Designing a minibinder against an ABM domain protein

The chemical problem at this site was to cover a largely nonpolar surface, spread over helix, loop and strand and bordered by charged residues. Burying such a surface calls for side chains that fit its shape without stranding polar groups away from water.

The target was an ABM domain-containing protein from Bacillales: MIIIHAYLVVDPKHREEFLTLSKSIVEGSQAEEGNITYRLFEESDQPNSFVIVERWKDQAAVDFHNQTAHFLNFVGQVPALVLEPVNAEVYEVVDN

The starting binder had 87 residues: DERDELKSAIRSLIRRIRRVRRRVRRSGSSERARAVDNYLERTERKLEEILEELEEGEGDGGEARRSYRFYAAPTLIFVEAIARFYQ

All structures and binding effects described here were computed, not measured. The binder met the target with its second helix (including positions 32 to 46) and its third (including 66 to 85). Each design added mutations to the template, meaning the best design so far. Residues belong to the binder unless labelled as the target's.

1. R66H/P74L/I77L changed the third helix, where R66 had no steady contact, P74 grazed target A88 and V90, and I77 lay against target F71. The binder carrying these mutations far outperformed the starting design in predicted binding and became the template. Both leucines packed on target F71, L77 also reached target N66, and H66 brushed target V90. F70 gained target I4 and A88, and F78 gained target P79. Removing a helix-distorting proline and improving the packing probably helped, though no mutation was isolated.

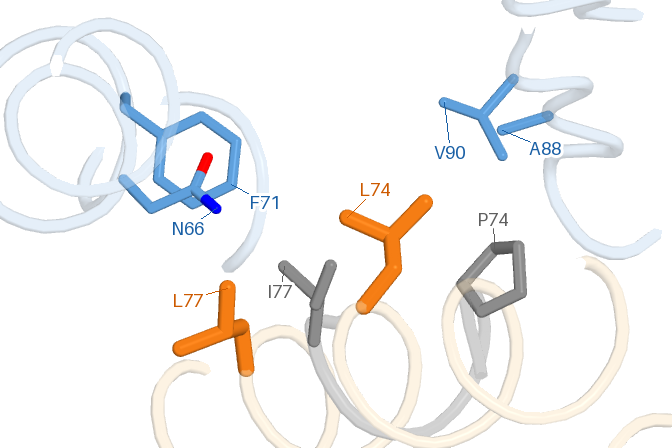
I77L and P74L with target N66, F71, A88 and V90, with old side chains gray, new ones orange and target residues blue. Only one of the repeated predictions is pictured each time, with dashes for its possible hydrogen bonds; some don't hold up in repeat predictions, and the text doesn't count them.

2. A9L/F70T/F78I replaced an alanine away from the interface and two aromatics: F70 on target I4, A88 and V90, and F78 on target V75, P79 and V86. With these mutations, the target was predicted to be held more weakly. T70 kept only target V90, I78 lost target P79, and L9 made no steady contact. Although L74 gained target V86, the smaller side chains probably left nonpolar surface uncovered.

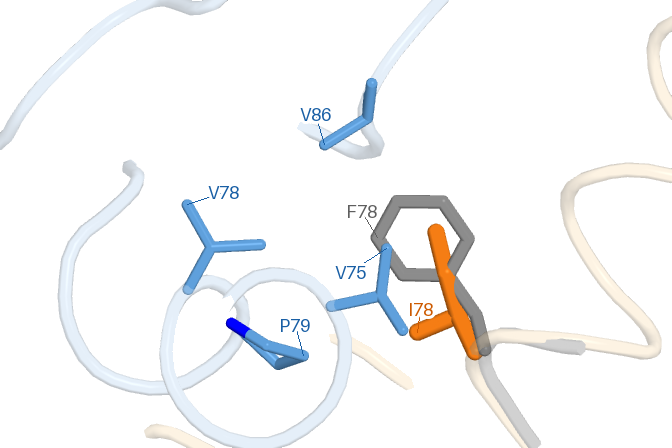
F78I with target V75, V78, P79 and V86.

3. N38R/K46Q/F78I paired the same substitution at 78 with changes to N38, which grazed target L83, and K46, which had no steady partner. Predicted affinity turned out about unchanged. R38 made no steady contact, Q46 packed on target P85, and I78 held only target V75. Either losing the ring cost little or the other mutations made up for it.

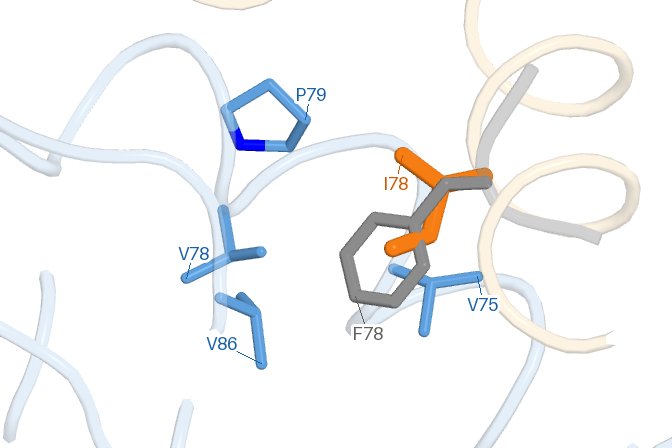
F78I with target V75, V78, P79 and V86.

4. Y39M/L74V/F85P altered Y39, which packed on target P79, V82, E84 and P85 and hydrogen-bonded to the backbone of target V86. It also replaced L74, on target F71, and F85, on target G76 and Q77. This binder fell far below the template in predicted binding, and could not be placed reliably on the target. Methionine lacks tyrosine's ring and hydroxyl, while valine and especially proline suit helices poorly, so any of the three could have contributed.

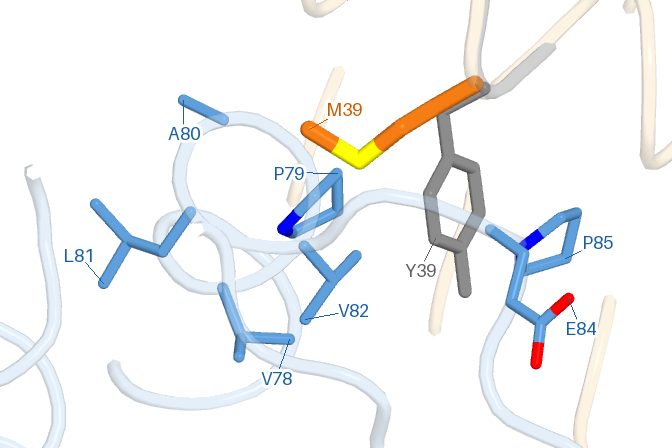
Y39M, laid onto the earlier design's pose, with target V78, P79, A80, L81, V82, E84 and P85.

5. R32W/V36L/F78K changed R32, which formed a salt bridge with target E17, and V36, which joined it on target A80. F78 gave up its ring on target V75, P79 and V86. The target was expected to be held about as tightly, but in a different pose. W32 now covered target V75, V78 and V86, K78 lay on target G76, and L36 brushed target V75 and P79. Tryptophan seemed to take over the patch from F78, so this said little about lysine in the original pose.

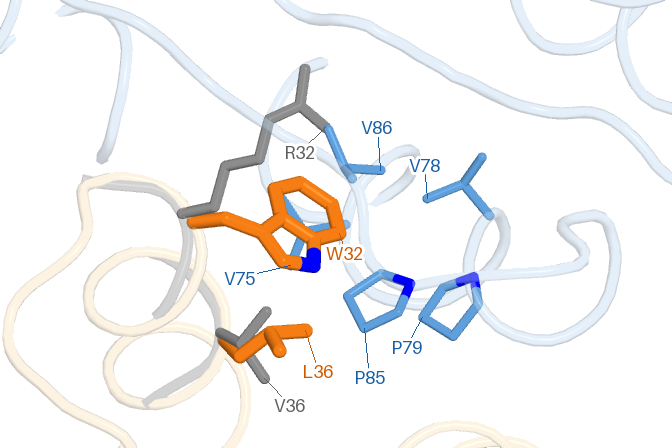
R32W and V36L, with the old binder laid onto the new pose, beside target V75, V78, P79, P85 and V86.

6. Y39S/L77R/R84Q removed the tyrosine spanning the target's loop, the leucine on target N66 and F71, and an arginine grazing target L72. Computed affinity turned out far lower, and no dependable binding arrangement emerged. Serine could hardly fill the tyrosine's space, and arginine brought charge to a nonpolar contact. Either was a plausible cause.

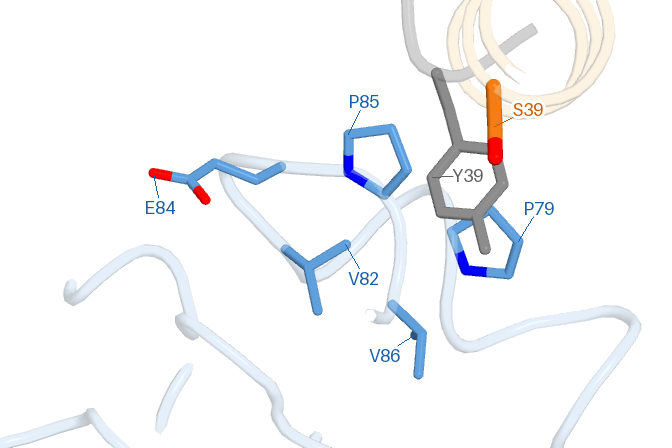
Y39S with target P79, V82, E84, P85 and V86.

7. L74Y/L77V/F78Y changed both leucines on target F71 and the phenylalanine on target V75, P79 and V86. The resulting binder was predicted to do far worse than the template. Y74 lay on target V86 and A88 instead, V77 kept target F71 but lost N66, and Y78 traded target P79 for V78. Thinner packing around target F71, or new hydroxyls in nonpolar surroundings, may have been responsible.

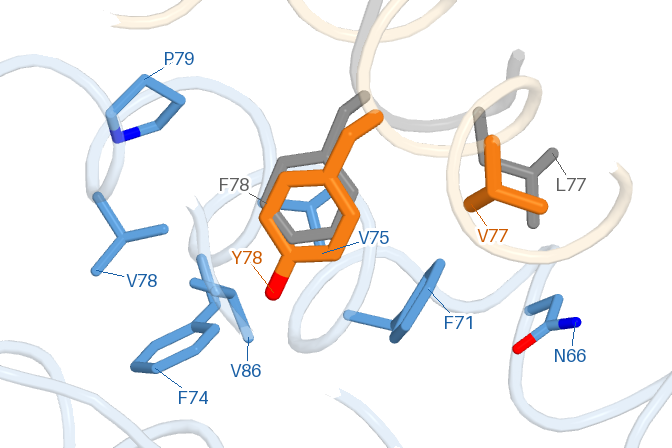
F78Y and L77V with target N66, F71, F74, V75, V78, P79 and V86.

8. A35R/R42P/I82L replaced A35, on target A80, and I82, on target P79. It also removed R42, which packed on target P85 and hydrogen-bonded to the backbone of target L83. The modelled hold on the target became far weaker. R35 reached target H14 and hydrogen-bonded to the backbone of target A80, and L82 added target G76, but P42 hardly met target P85. E31 lost its salt bridge to target K13, and F70 lost target I4 and A88. Proline or the bulky arginine may have disturbed the seating of the helices.

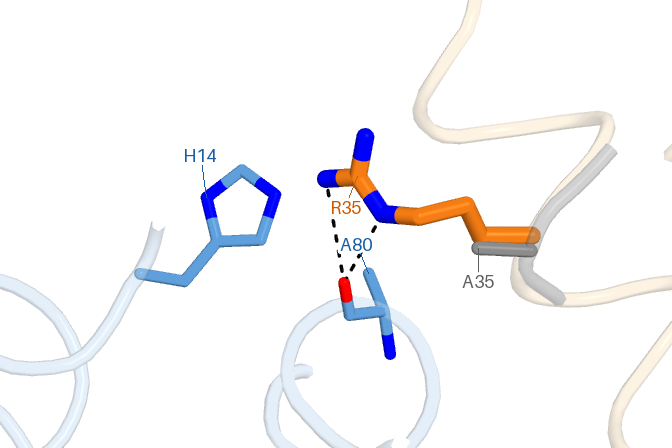
A35R with target H14 and A80.

9. R32Q/R42A/L74M removed the arginines that bonded to target E17 and the backbone of target L83, along with the leucine on target F71. Predicted affinity came out lower. Q32 only brushed target A80, A42 still lay on target P85, and M74 kept target F71. Losing both polar bonds while shortening both side chains offered a likely explanation.

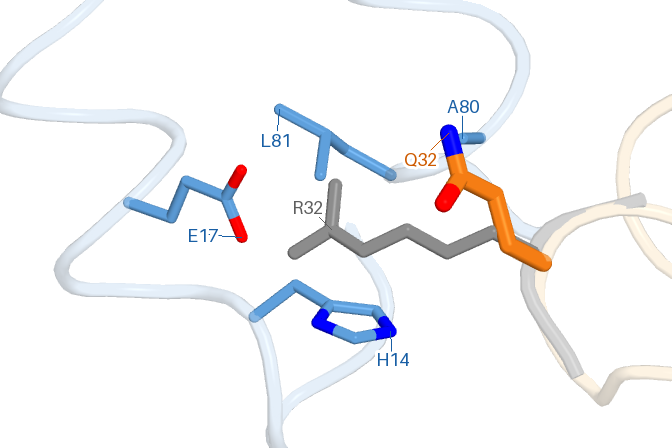
R32Q with target H14, E17, A80 and L81.

10. V36I/G61S/A73K changed the valine on target A80 and two residues without steady contacts, G61 in a loop and A73 in the third helix. This binder roughly matched the template in predicted binding. I36 stayed on target A80, S61 found no partner, K73 grazed target D63, and F78 added target V78. The interface apparently changed too little to matter.

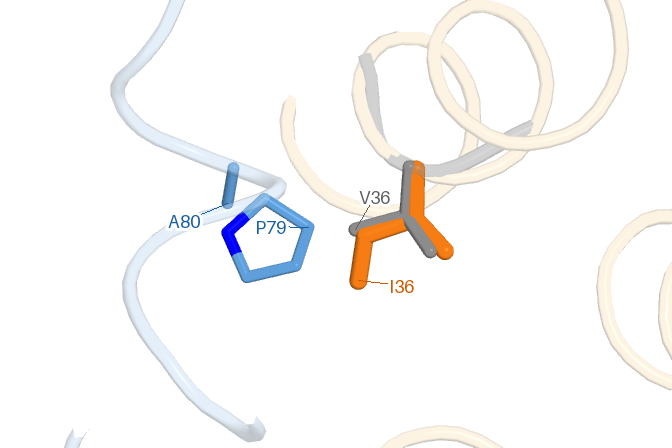
V36I with target P79 and A80.

11. T43V/L77H/A81Y altered T43, which grazed target P85, L77, on target N66 and F71, and A81, on target V75. The target was predicted to be held far more weakly, and the binder's placement was uncertain. Tyrosine may have been too large for the alanine's space, and histidine too polar to replace leucine.

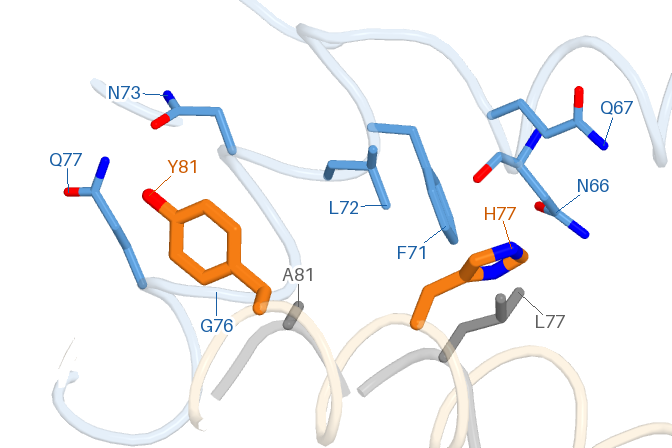
A81Y and L77H with target N66, Q67, F71, L72, N73, G76 and Q77.

12. N38D/L77M/R84E put acids at two positions that grazed target L83 and L72, respectively, and replaced the leucine on target N66 and F71. Computed affinity turned out lower. D38 and M77 kept their predecessors' partners, E84 had no steady one, and V36 and F78 gained target P79 and V78, respectively. These contacts did not explain the decline, though added negative charge might have suited this acidic target poorly.

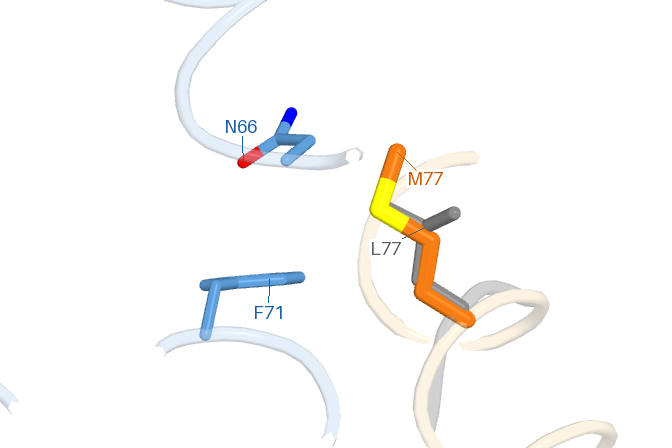
L77M with target N66 and F71.

13. R32Y/A81V/I82L changed the arginine paired with target E17, the alanine on target V75 and the isoleucine on target P79. The binder carrying them underperformed the template in predicted binding. Y32 packed on target H14 and A80 and hydrogen-bonded to target E17, while V81 and L82 kept the old partners. Losing the charge pair or crowding position 81 could have mattered, but the contacts gave no clear answer.

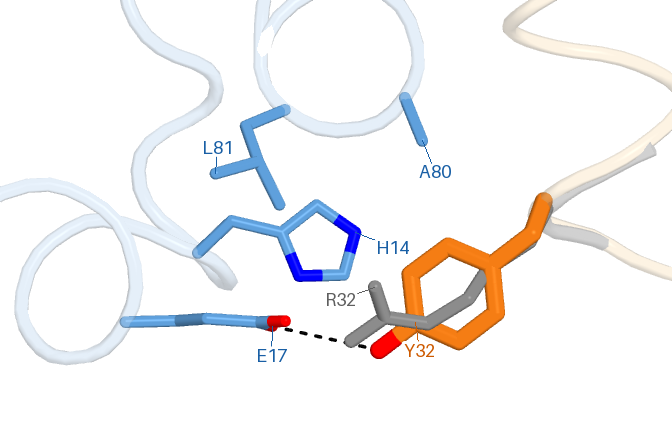
R32Y with target H14, E17, A80 and L81.

14. F70E/L74I/A81L replaced the ring on target I4, A88 and V90, the leucine on target F71 and the alanine on target V75. The expected hold on the target was far weaker. E70 merely brushed target V90, I74 touched target A88 instead of F71, and L81 added target L72. As with F70T, a polar residue left the strand surface exposed, and extra bulk at 81 may have compounded the loss.

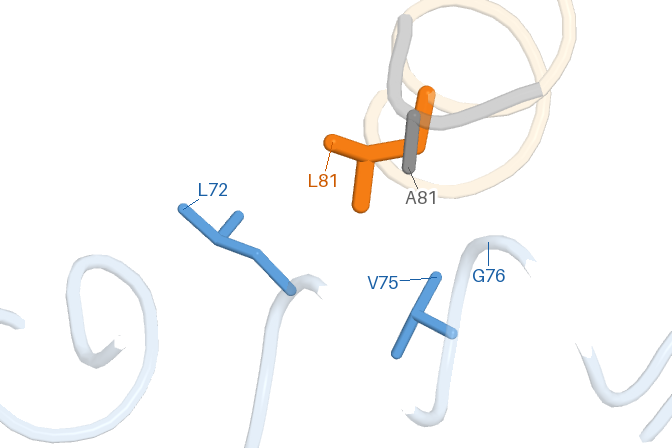
A81L with target L72, V75 and G76.

15. R32K/R42F/F85E changed the arginines bonded to target E17 and L83, plus the phenylalanine on target G76 and Q77. Predicted affinity stayed about the same. K32 preserved the salt bridge, F42 packed on target P85 without the backbone bond, and E85 lay on target G76 and hydrogen-bonded to target Q77. Neither the bond from 42 nor the ring at 85 appeared essential.

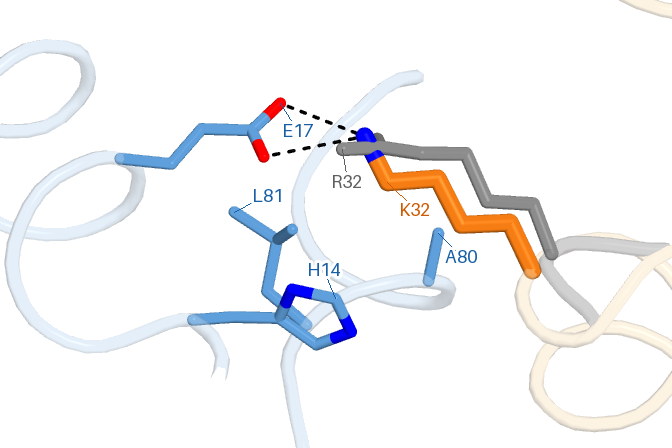
R32K with target H14, E17, A80 and L81.

16. N38R/K46Q/F85L revisited N38, which grazed target L83, and K46, which lacked a steady partner, and replaced the ring on target G76 and Q77. This binder outperformed the template in predicted binding and took its place. R38 had no steady contact, Q46 brushed target P85, L85 packed on target G76, and F78 added target V78. Design 3 shared the first two mutations, so either F85L helped here or F78I had masked a benefit there.

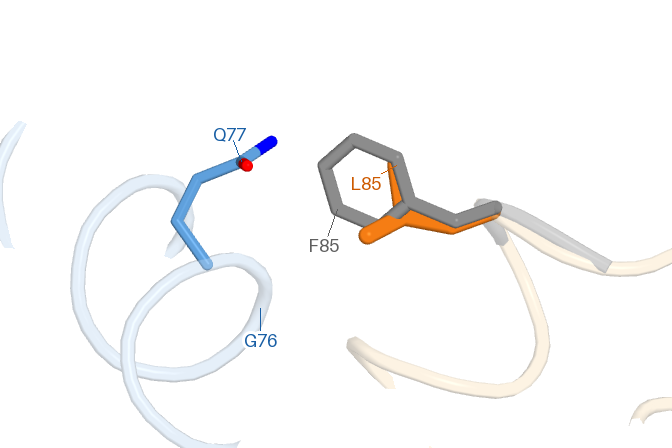
F85L with target G76 and Q77.

17. V36W/L77S/L85Y altered the new template's contacts with target A80 (from V36), N66 and F71 (from L77), and G76 (from L85). The target was predicted to be held far more weakly. W36 lay on target P79, S77 kept only target F71, and Y85 had no steady contact. H66 packed on target V90, but R32 lost both target E17 and A80. Tryptophan may have displaced that arginine, while serine offered little nonpolar surface.

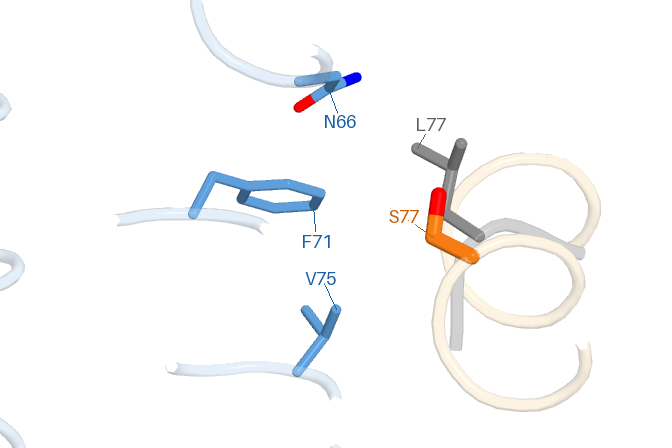
L77S with target N66, F71 and V75.

Design 16 was the best overall, carrying R66H/P74L/I77L and N38R/K46Q/F85L. Its interface was modelled with confidence, and its predicted binding far exceeded that of the start.

Its sequence was: DERDELKSAIRSLIRRIRRVRRRVRRSGSSERARAVDRYLERTERQLEEILEELEEGEGDGGEARHSYRFYAALTLLFVEAIARLYQ

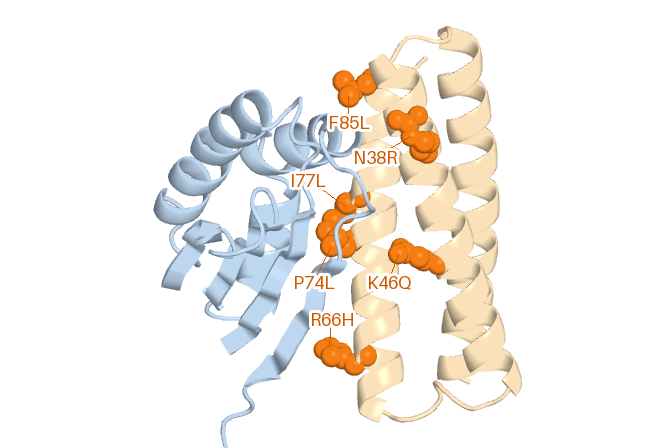
The whole final complex, with the target pale blue, the binder pale orange and side chains that differ from the start as orange spheres.

Because mutations came in groups, the lessons for single positions remained inferences. The predictions favored a nonpolar face on the third helix: F70 over target I4, A88 and V90, leucines at 74 and 77 near target F71, and F78 over target V75, V78, P79 and V86, although 78 tolerated some change. They also favored a small alanine at 81 against target V75, isoleucine at 82 on target P79, and leucine at 85 on target G76.

On the second helix, the predictions favored Y39, with its ring along the target's loop and its hydrogen bond to the backbone of target V86. Compact residues at 35 and 36 suited target A80, arginine or lysine at 32 paired with target E17, and E31 paired with target K13. Position 42 accepted a large side chain on target P85. The changes to avoid, by these predictions, were prolines in the contacting helices, polar residues at 70 or 77, extra bulk at 81, and the loss of Y39.